Interviewer: The target is a peptidyl-prolyl cis-trans isomerase: MTTSPIATATATMHTNRGDIKIALFGNHAPKTVANFVGLAQGTKEYSTTNASGGSSGPFYDGAVFHRVIGGFMIQGGDPTGTGRGGPGYKFEDEFHPELVFDKPYLLAMANAGPGTNGSQFFITVGQTPHLNRKHTIFGEVVDPDSRGVVDAIANTATDRGDRPTEPVVIESVTVS

The starting binder is a nanobody, numbered sequentially along its chain: EVQLVESGGGLVQAGGSLRLSCVASGIIVELRMLAWYRQPPGNERDWVATIYKEEIFYADSVKGRFTVSRDNAKNTLYLQMNSLEPEDTATYYCWDYKNKIWGQGTLVTVSS

The predicted pose of the binder on its target:
């Protein structure tokens, strides 16, 4: 069965490379979707500095995709841009049997091992079965134009640390 | 032009070993995210292992029996297969994530 789960909300990441519309799976990963939406809208409390340099408000505004590996994924959501930042808290994984890394354009949480989800996320651009049951999948980019934006970001020039040489910036995130 | 050429397949008894090679041109194996996949007769391709930089990931079905390595001077990716079982019978492919290119495959047949 290749049908996508039913979305409970849609996020649009407005980036300096274009808009990425993402279906969010709030029934499959409710805590993860609530965390992402709350950080994006500035309605979730966090104890670290957000990507705009403030201590409250939209967490992801100004964050970059700091790690990009062509054919694999694009990763962002760290307000520091170093790969080591987050919101000052961690929360549990939400694996669902129907959500596996068997297709591209899945939105999933980055982490540092079991139960260490914070703010960082990635969007896949290929099949990544080595990530199954290690990263909570909580959304999918379905829209073809949005998939084109993700692909363009995935193919941007990067340095040896997989960082885009020209910054890819999330200017804002809207949820509907 | 990117090319991946697998070799080293053949017929082997259960319990035996084989080493597959994937010789690359048009990419640098040391710098690339690469994978081994296999296609059992009449089935879809199954993921076997992935390598990127110092990290190597294995499917549960092959952990402890298969080892991925590189020879950067020969621009070659290897799959060492030990303790082979009849269920390992498949055509084995290497895959370049970035260019989305498969090799032609090399057939491994494990007899019981």
């Amino acid at each position: 069965m290749t049908t996508s789960p039913i979305a409970t909300a849609t996020a649009t990441m407005h980036t300096n490379r274009g808009d990425i519309k993402i279906a969010l799976f709030g029934n499959h990963a409710p805590k993860t979707v609530a965390n992402f939406v709350g950080l994006a809208q500035g309605t979730k409390e966090y104890s670290t500095t957000n990507a705009s340099g403030g201590s409250s408000g939209p967490f992801y505004d100004g964050a970059v995709f700091h790690r990009v590996i062509g054919g694999f994924m694009i990763q962002g959501g760290d307000p520091t841009g170093t790969g080591r930042g987050g919101p000052g808290y961690k929360f549990e994984d939400e694996f669902h049997p129907e959500l596996v890394f068997d297709k591209p354009y899945l939105l999933a949480m980055a982490n540092a091992g079991p139960g260490t989800n914070g703010s960082q996320f990635f969007i896949t651009v290929g099949q990544t079965p080595h990530l199954n049951r290690k990263h909570t999948i909580f959304g999918e980019v379905v829209d073809p134009d949005s998939r084109g934006v993700v692909d363009a970001i995935a193919n941007t020039a990067t340095d040896r640390g997989d960082r885009p040489t020209e910054p890819v910036v999330i200017e804002s995130v809207t949820v509907s | 032009e990117v090319q991946l050429v697998e070799s080293g397949g053949g017929l082997v008894q259960a319990g035996g070993s084989l080493r597959l090679s994937c010789v690359a041109s048009g990419i640098i194996v040391e710098l690339r995210m690469l994978a081994w996949y296999r296609q059992p007769p009449g089935n879809e391709r199954d993921w076997v292992a992935t390598i990127y930089k110092e990290e190597i990931f294995y499917a549960d079905s092959v952990k402890g029996r298969f080892t991925v390595s590189r020879d950067n001077a020969k621009n070659t990716l290897y799959l060492q297969m030990n303790s082979l079982e009849p269920e390992d019978t498949a055509t084995y492919y290497c895959w370049d994530y970035k260019n989305k290119i498969w090799g032609q495959g090399t057939l491994v047949t494990v007899s019981s």

Where do they meet?

Designer: The binder's Met33 rests against target Phe72, while its Trp47, Thr50 and Phe57 gather around target His130. CDR2 also reaches target Ile69, Arg160 and Asp162, and CDR3 lies along the loop at Gly70 and Gly71. All structures and outcomes here are computed, with nothing measured experimentally.

Interviewer: What happens with tyrosine 97 to leucine, in the binder's CDR3?

Designer: It is expected to enhance affinity, and this design becomes the incumbent. The tyrosine lies against target Gly71, whereas leucine only grazes Gly71 and Gln127. A smaller side chain may fit more easily beside the loop.

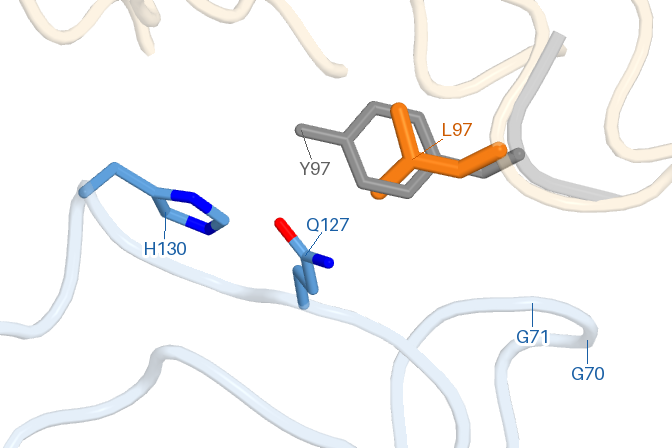
Tyrosine 97 to leucine near target Gly71 and Gln127, with the old side chain gray, the new one orange and target residues blue. Dashes in these pictures mark polar contacts in a single prediction; the description keeps to bonds found in a majority of the models.

Interviewer: And tyrosine 52 to aspartate, in CDR2?

Designer: A large predicted loss. Tyr52 presses against target Ile69 and hydrogen-bonds to Asp162. The variant cannot be placed reliably, but aspartate would remove the ring and could repel Asp162.

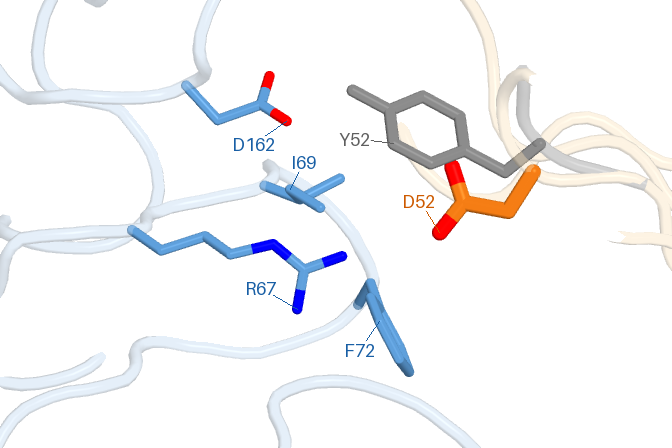
Tyrosine 52 to aspartate, overlaid on the incumbent's pose near target Ile69 and Asp162.

Interviewer: What about lysine 53 to glutamine with glutamate 55 to glutamine, both in CDR2?

Designer: The modelled interaction gets weaker. Lys53 forms a salt bridge with target Asp162 and a hydrogen bond to the Arg160 backbone; neutral glutamine merely brushes them. Position 55 also loses its faint contact with target Arg67, so either substitution could contribute.

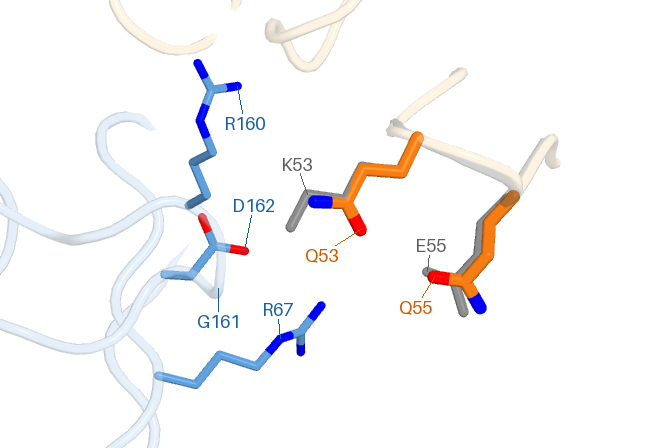
Lysine 53 and glutamate 55 to glutamine, near target Arg67, Arg160 and Asp162.

Interviewer: How does tyrosine 52 to histidine fare?

Designer: It ranks far worse. Histidine still meets target Ile69, but the hydrogen bond to Asp162 disappears. The shorter ring probably cannot serve both partners.

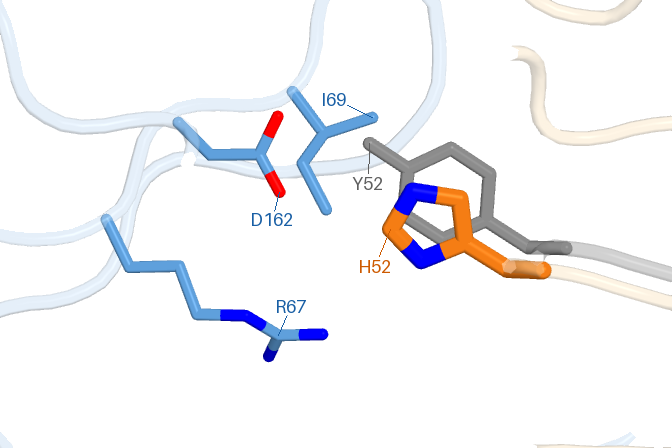
Tyrosine 52 to histidine, near target Ile69 and Asp162.

Interviewer: And threonine 50 to valine, in CDR2?

Designer: This is predicted to stabilize the complex, and it is carried forward. Both residues sit against target His130, but valine swaps a hydroxyl for a methyl, which plausibly suits the face of a ring. The binder's Tyr52 also now nestles against Asp162.

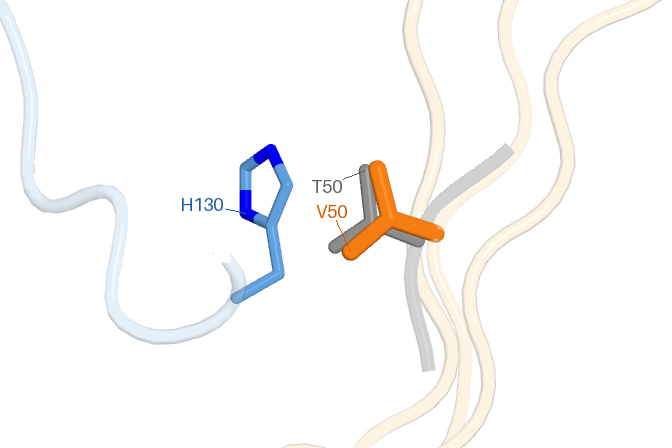
Threonine 50 to valine, beside target His130.

Interviewer: What of tyrosine 52 to asparagine with glutamate 55 to tryptophan?

Designer: Affinity is expected to fall sharply, and the binding arrangement becomes uncertain. Asparagine is probably too short to replace tyrosine's contacts with target Ile69 and Asp162, while tryptophan puts bulk where glutamate skims Arg67. Their effects cannot be separated.

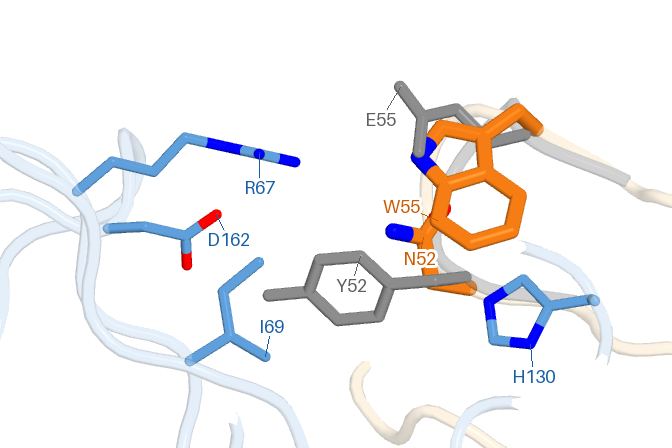
Tyrosine 52 to asparagine and glutamate 55 to tryptophan, overlaid on the incumbent's pose near target Arg67, Ile69 and Asp162.

Interviewer: Suppose isoleucine 56 to alanine, in CDR2, comes with leucine 97 to tyrosine?

Designer: That design ranks much worse. Tyrosine returns to target Gly71, undoing the earlier favorable substitution. Neither residue at 56 keeps contact with the target, though alanine could alter the support for CDR2.

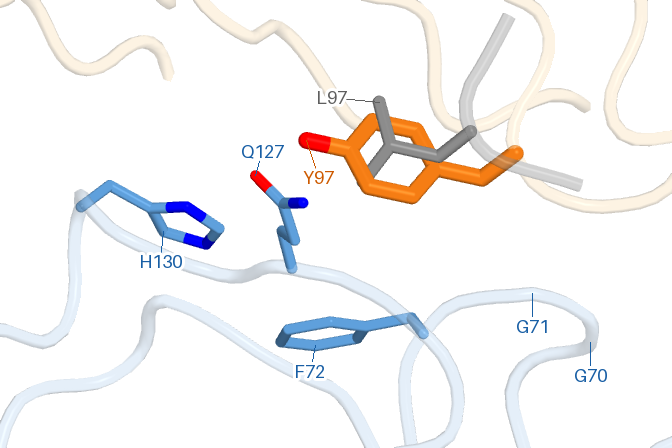
Leucine 97 to tyrosine, near target Gly71 and Phe72.

Interviewer: And valine 50 to isoleucine with lysine 98 to tyrosine, in CDR3?

Designer: A predicted loss. Isoleucine stays against target His130. Tyrosine keeps lysine's contact with target Gly70 and adds Gly71 and a hydrogen bond to Asn155. The contacts don't explain the result; crowding at 50 or the lost charge at 98 might.

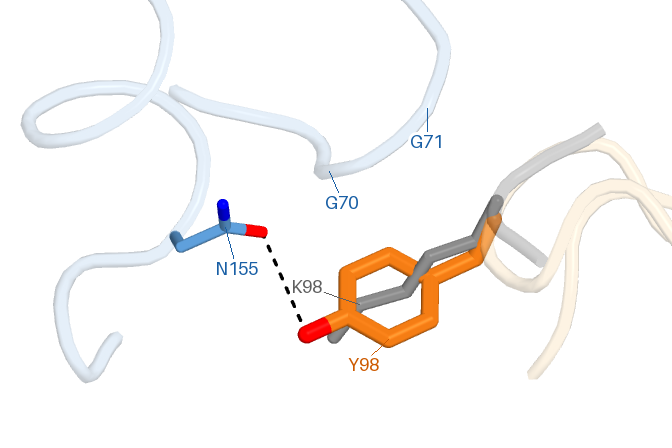
Lysine 98 to tyrosine, near target Gly70, Gly71 and Asn155.

Interviewer: What does tyrosine 52 to arginine do?

Designer: It is predicted to destabilize the complex. Arginine keeps the contact with target Ile69 and forms a salt bridge with Asp162, and the binder's Met33 gains contact with His130. However, the new positive charge sits near target Arg67, and repulsion may outweigh those benefits.

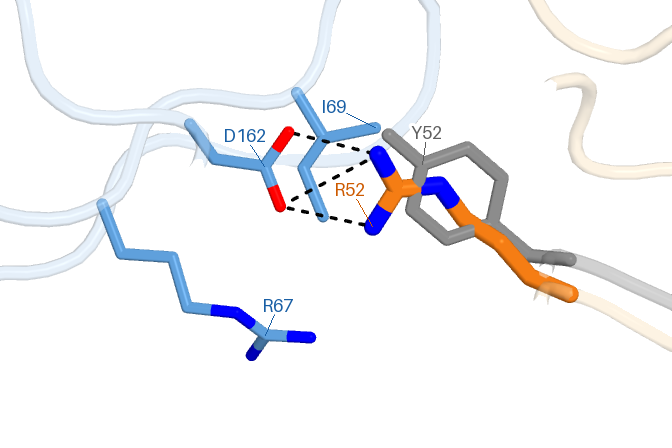
Arginine replacing tyrosine 52, among target Arg67, Ile69 and Asp162.

Interviewer: In CDR1, what about leucine 31 to arginine with arginine 32 to histidine?

Designer: The modelled interaction gets stronger, so both join the incumbent. Neither original residue touches the target consistently, nor does His32, and Arg31 comes near the like-charged target Arg160. These contacts leave the gain unexplained.

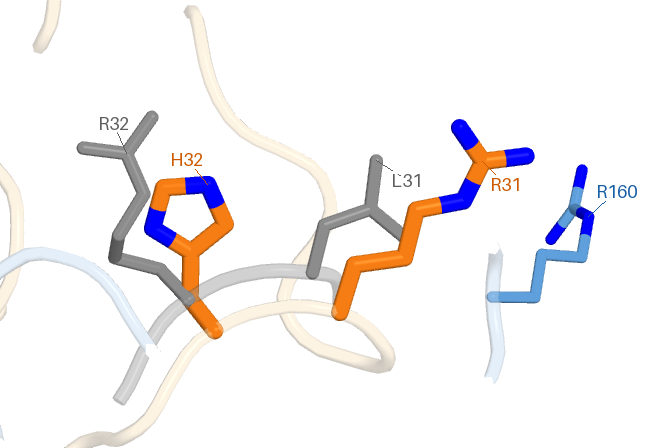
Leucine 31 to arginine and arginine 32 to histidine, with target Arg160.

Interviewer: And glutamate 55 to aspartate with leucine 97 to glutamate?

Designer: The pair is expected to reduce affinity. In the incumbent, Glu55 now forms a salt bridge with target Arg67, which the shorter aspartate loses. Glu97 lies closer to target Gly71 and Phe72 than leucine does, and the binder's Lys100 gains a hydrogen bond to the Gly71 backbone. The lost bridge or a charge beside nonpolar Phe72 could be responsible.

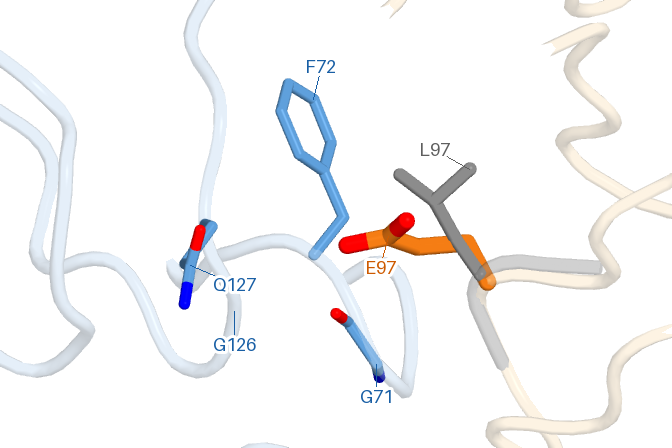
Leucine 97 to glutamate, near target Gly71 and Phe72.

Interviewer: How about asparagine 99 to serine, in CDR3?

Designer: It ranks about the same, and the incumbent stays. Neither side chain has a lasting hold on the target.

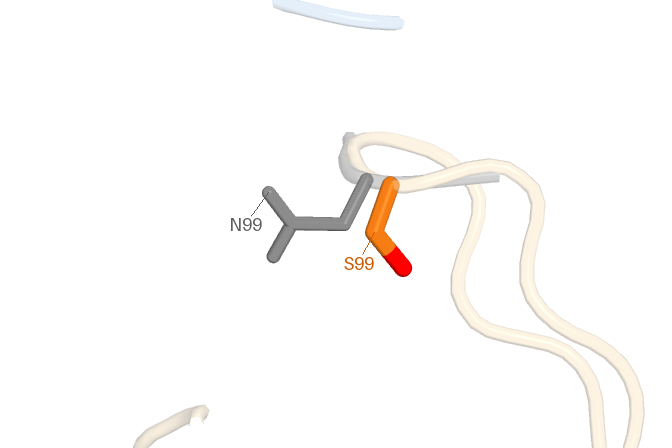
Asparagine 99 to serine, with no target residue close enough to draw.

Interviewer: And glutamate 55 to tyrosine?

Designer: This one ranks worse. The salt bridge with target Arg67 gives way to a glancing contact. As the sole substitution, it suggests that the negative charge matters.

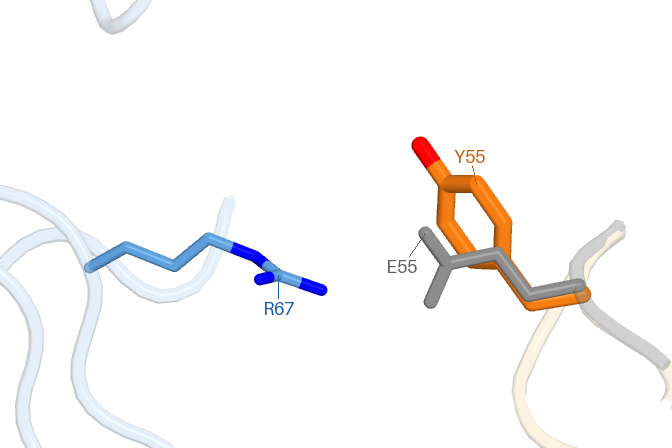
Glutamate 55 to tyrosine, near target Arg67.

Interviewer: What follows from glutamate 55 to histidine with lysine 98 to histidine?

Designer: The modelled interaction gets far weaker. His55 loses touch with target Arg67. His98 stays against target Gly70 and adds a hydrogen bond to its backbone, and the binder's Lys100 bonds to the backbone of target Val125. These apparently cannot compensate for removing two charged side chains.

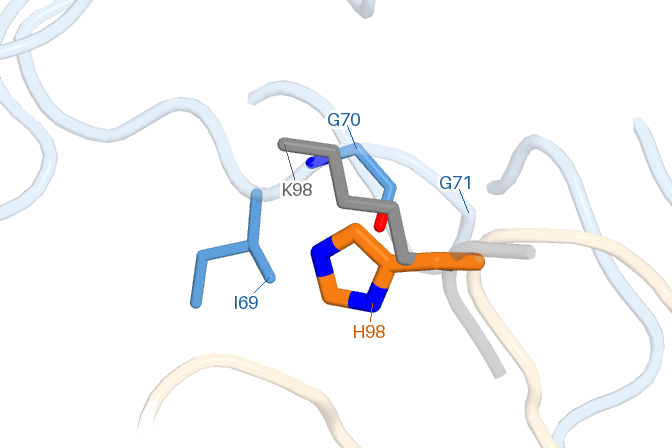
Lysine 98 to histidine, near target Ile69, Gly70 and Gly71.

Interviewer: And phenylalanine 57 to tryptophan, in CDR2, with asparagine 99 to serine?

Designer: A predicted gain, and both are kept. Like phenylalanine, tryptophan lies against target His130 and Leu131, perhaps covering them more fully. Ser99 remains out of steady contact and makes no appreciable difference alone, so tryptophan is the likely cause.

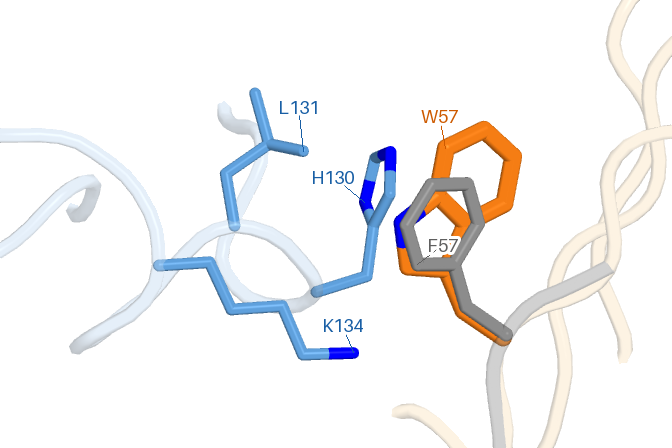
Phenylalanine 57 to tryptophan, near target His130, Leu131 and Lys134.

Interviewer: Which design is best overall?

Designer: That last one, which ranks far better than the start and has a confidently predicted interface. It carries Arg31, His32, Val50, Trp57, Leu97 and Ser99: EVQLVESGGGLVQAGGSLRLSCVASGIIVERHMLAWYRQPPGNERDWVAVIYKEEIWYADSVKGRFTVSRDNAKNTLYLQMNSLEPEDTATYYCWDLKSKIWGQGTLVTVSS

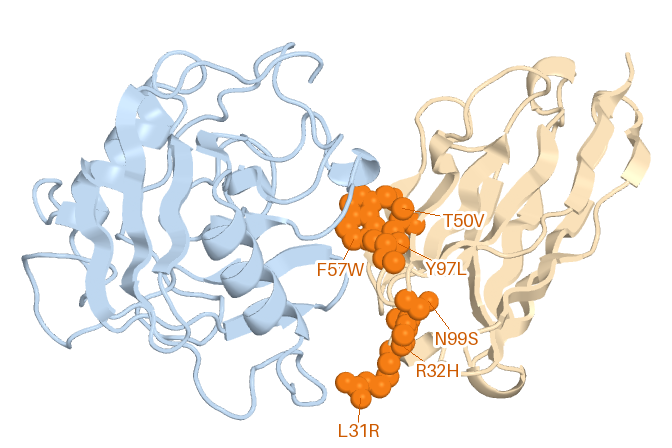
The final complex, with the target pale blue, the binder pale orange and substituted side chains as orange spheres.

Interviewer: So what does this target want from a binder?

Designer: The predictions favor nonpolar cover for the target's helical patch from Pro129 to Leu131, supplied by the binder's Trp47, compact Val50 and broad Trp57. They favor tyrosine at 52, spanning target Ile69 and Asp162, flanked by Lys53 for Asp162 and a full-length acid, Glu55, for Arg67. Met33 meets target Phe72 and Lys98 meets Gly70, though neither is tested alone, and leucine is preferred to tyrosine at 97.

The predictions argue against replacing Tyr52 with a shorter or charged residue, and against giving up the salt bridges at 53 and 55. Extra contacts along the target's glycine loop do not by themselves bring a predicted gain.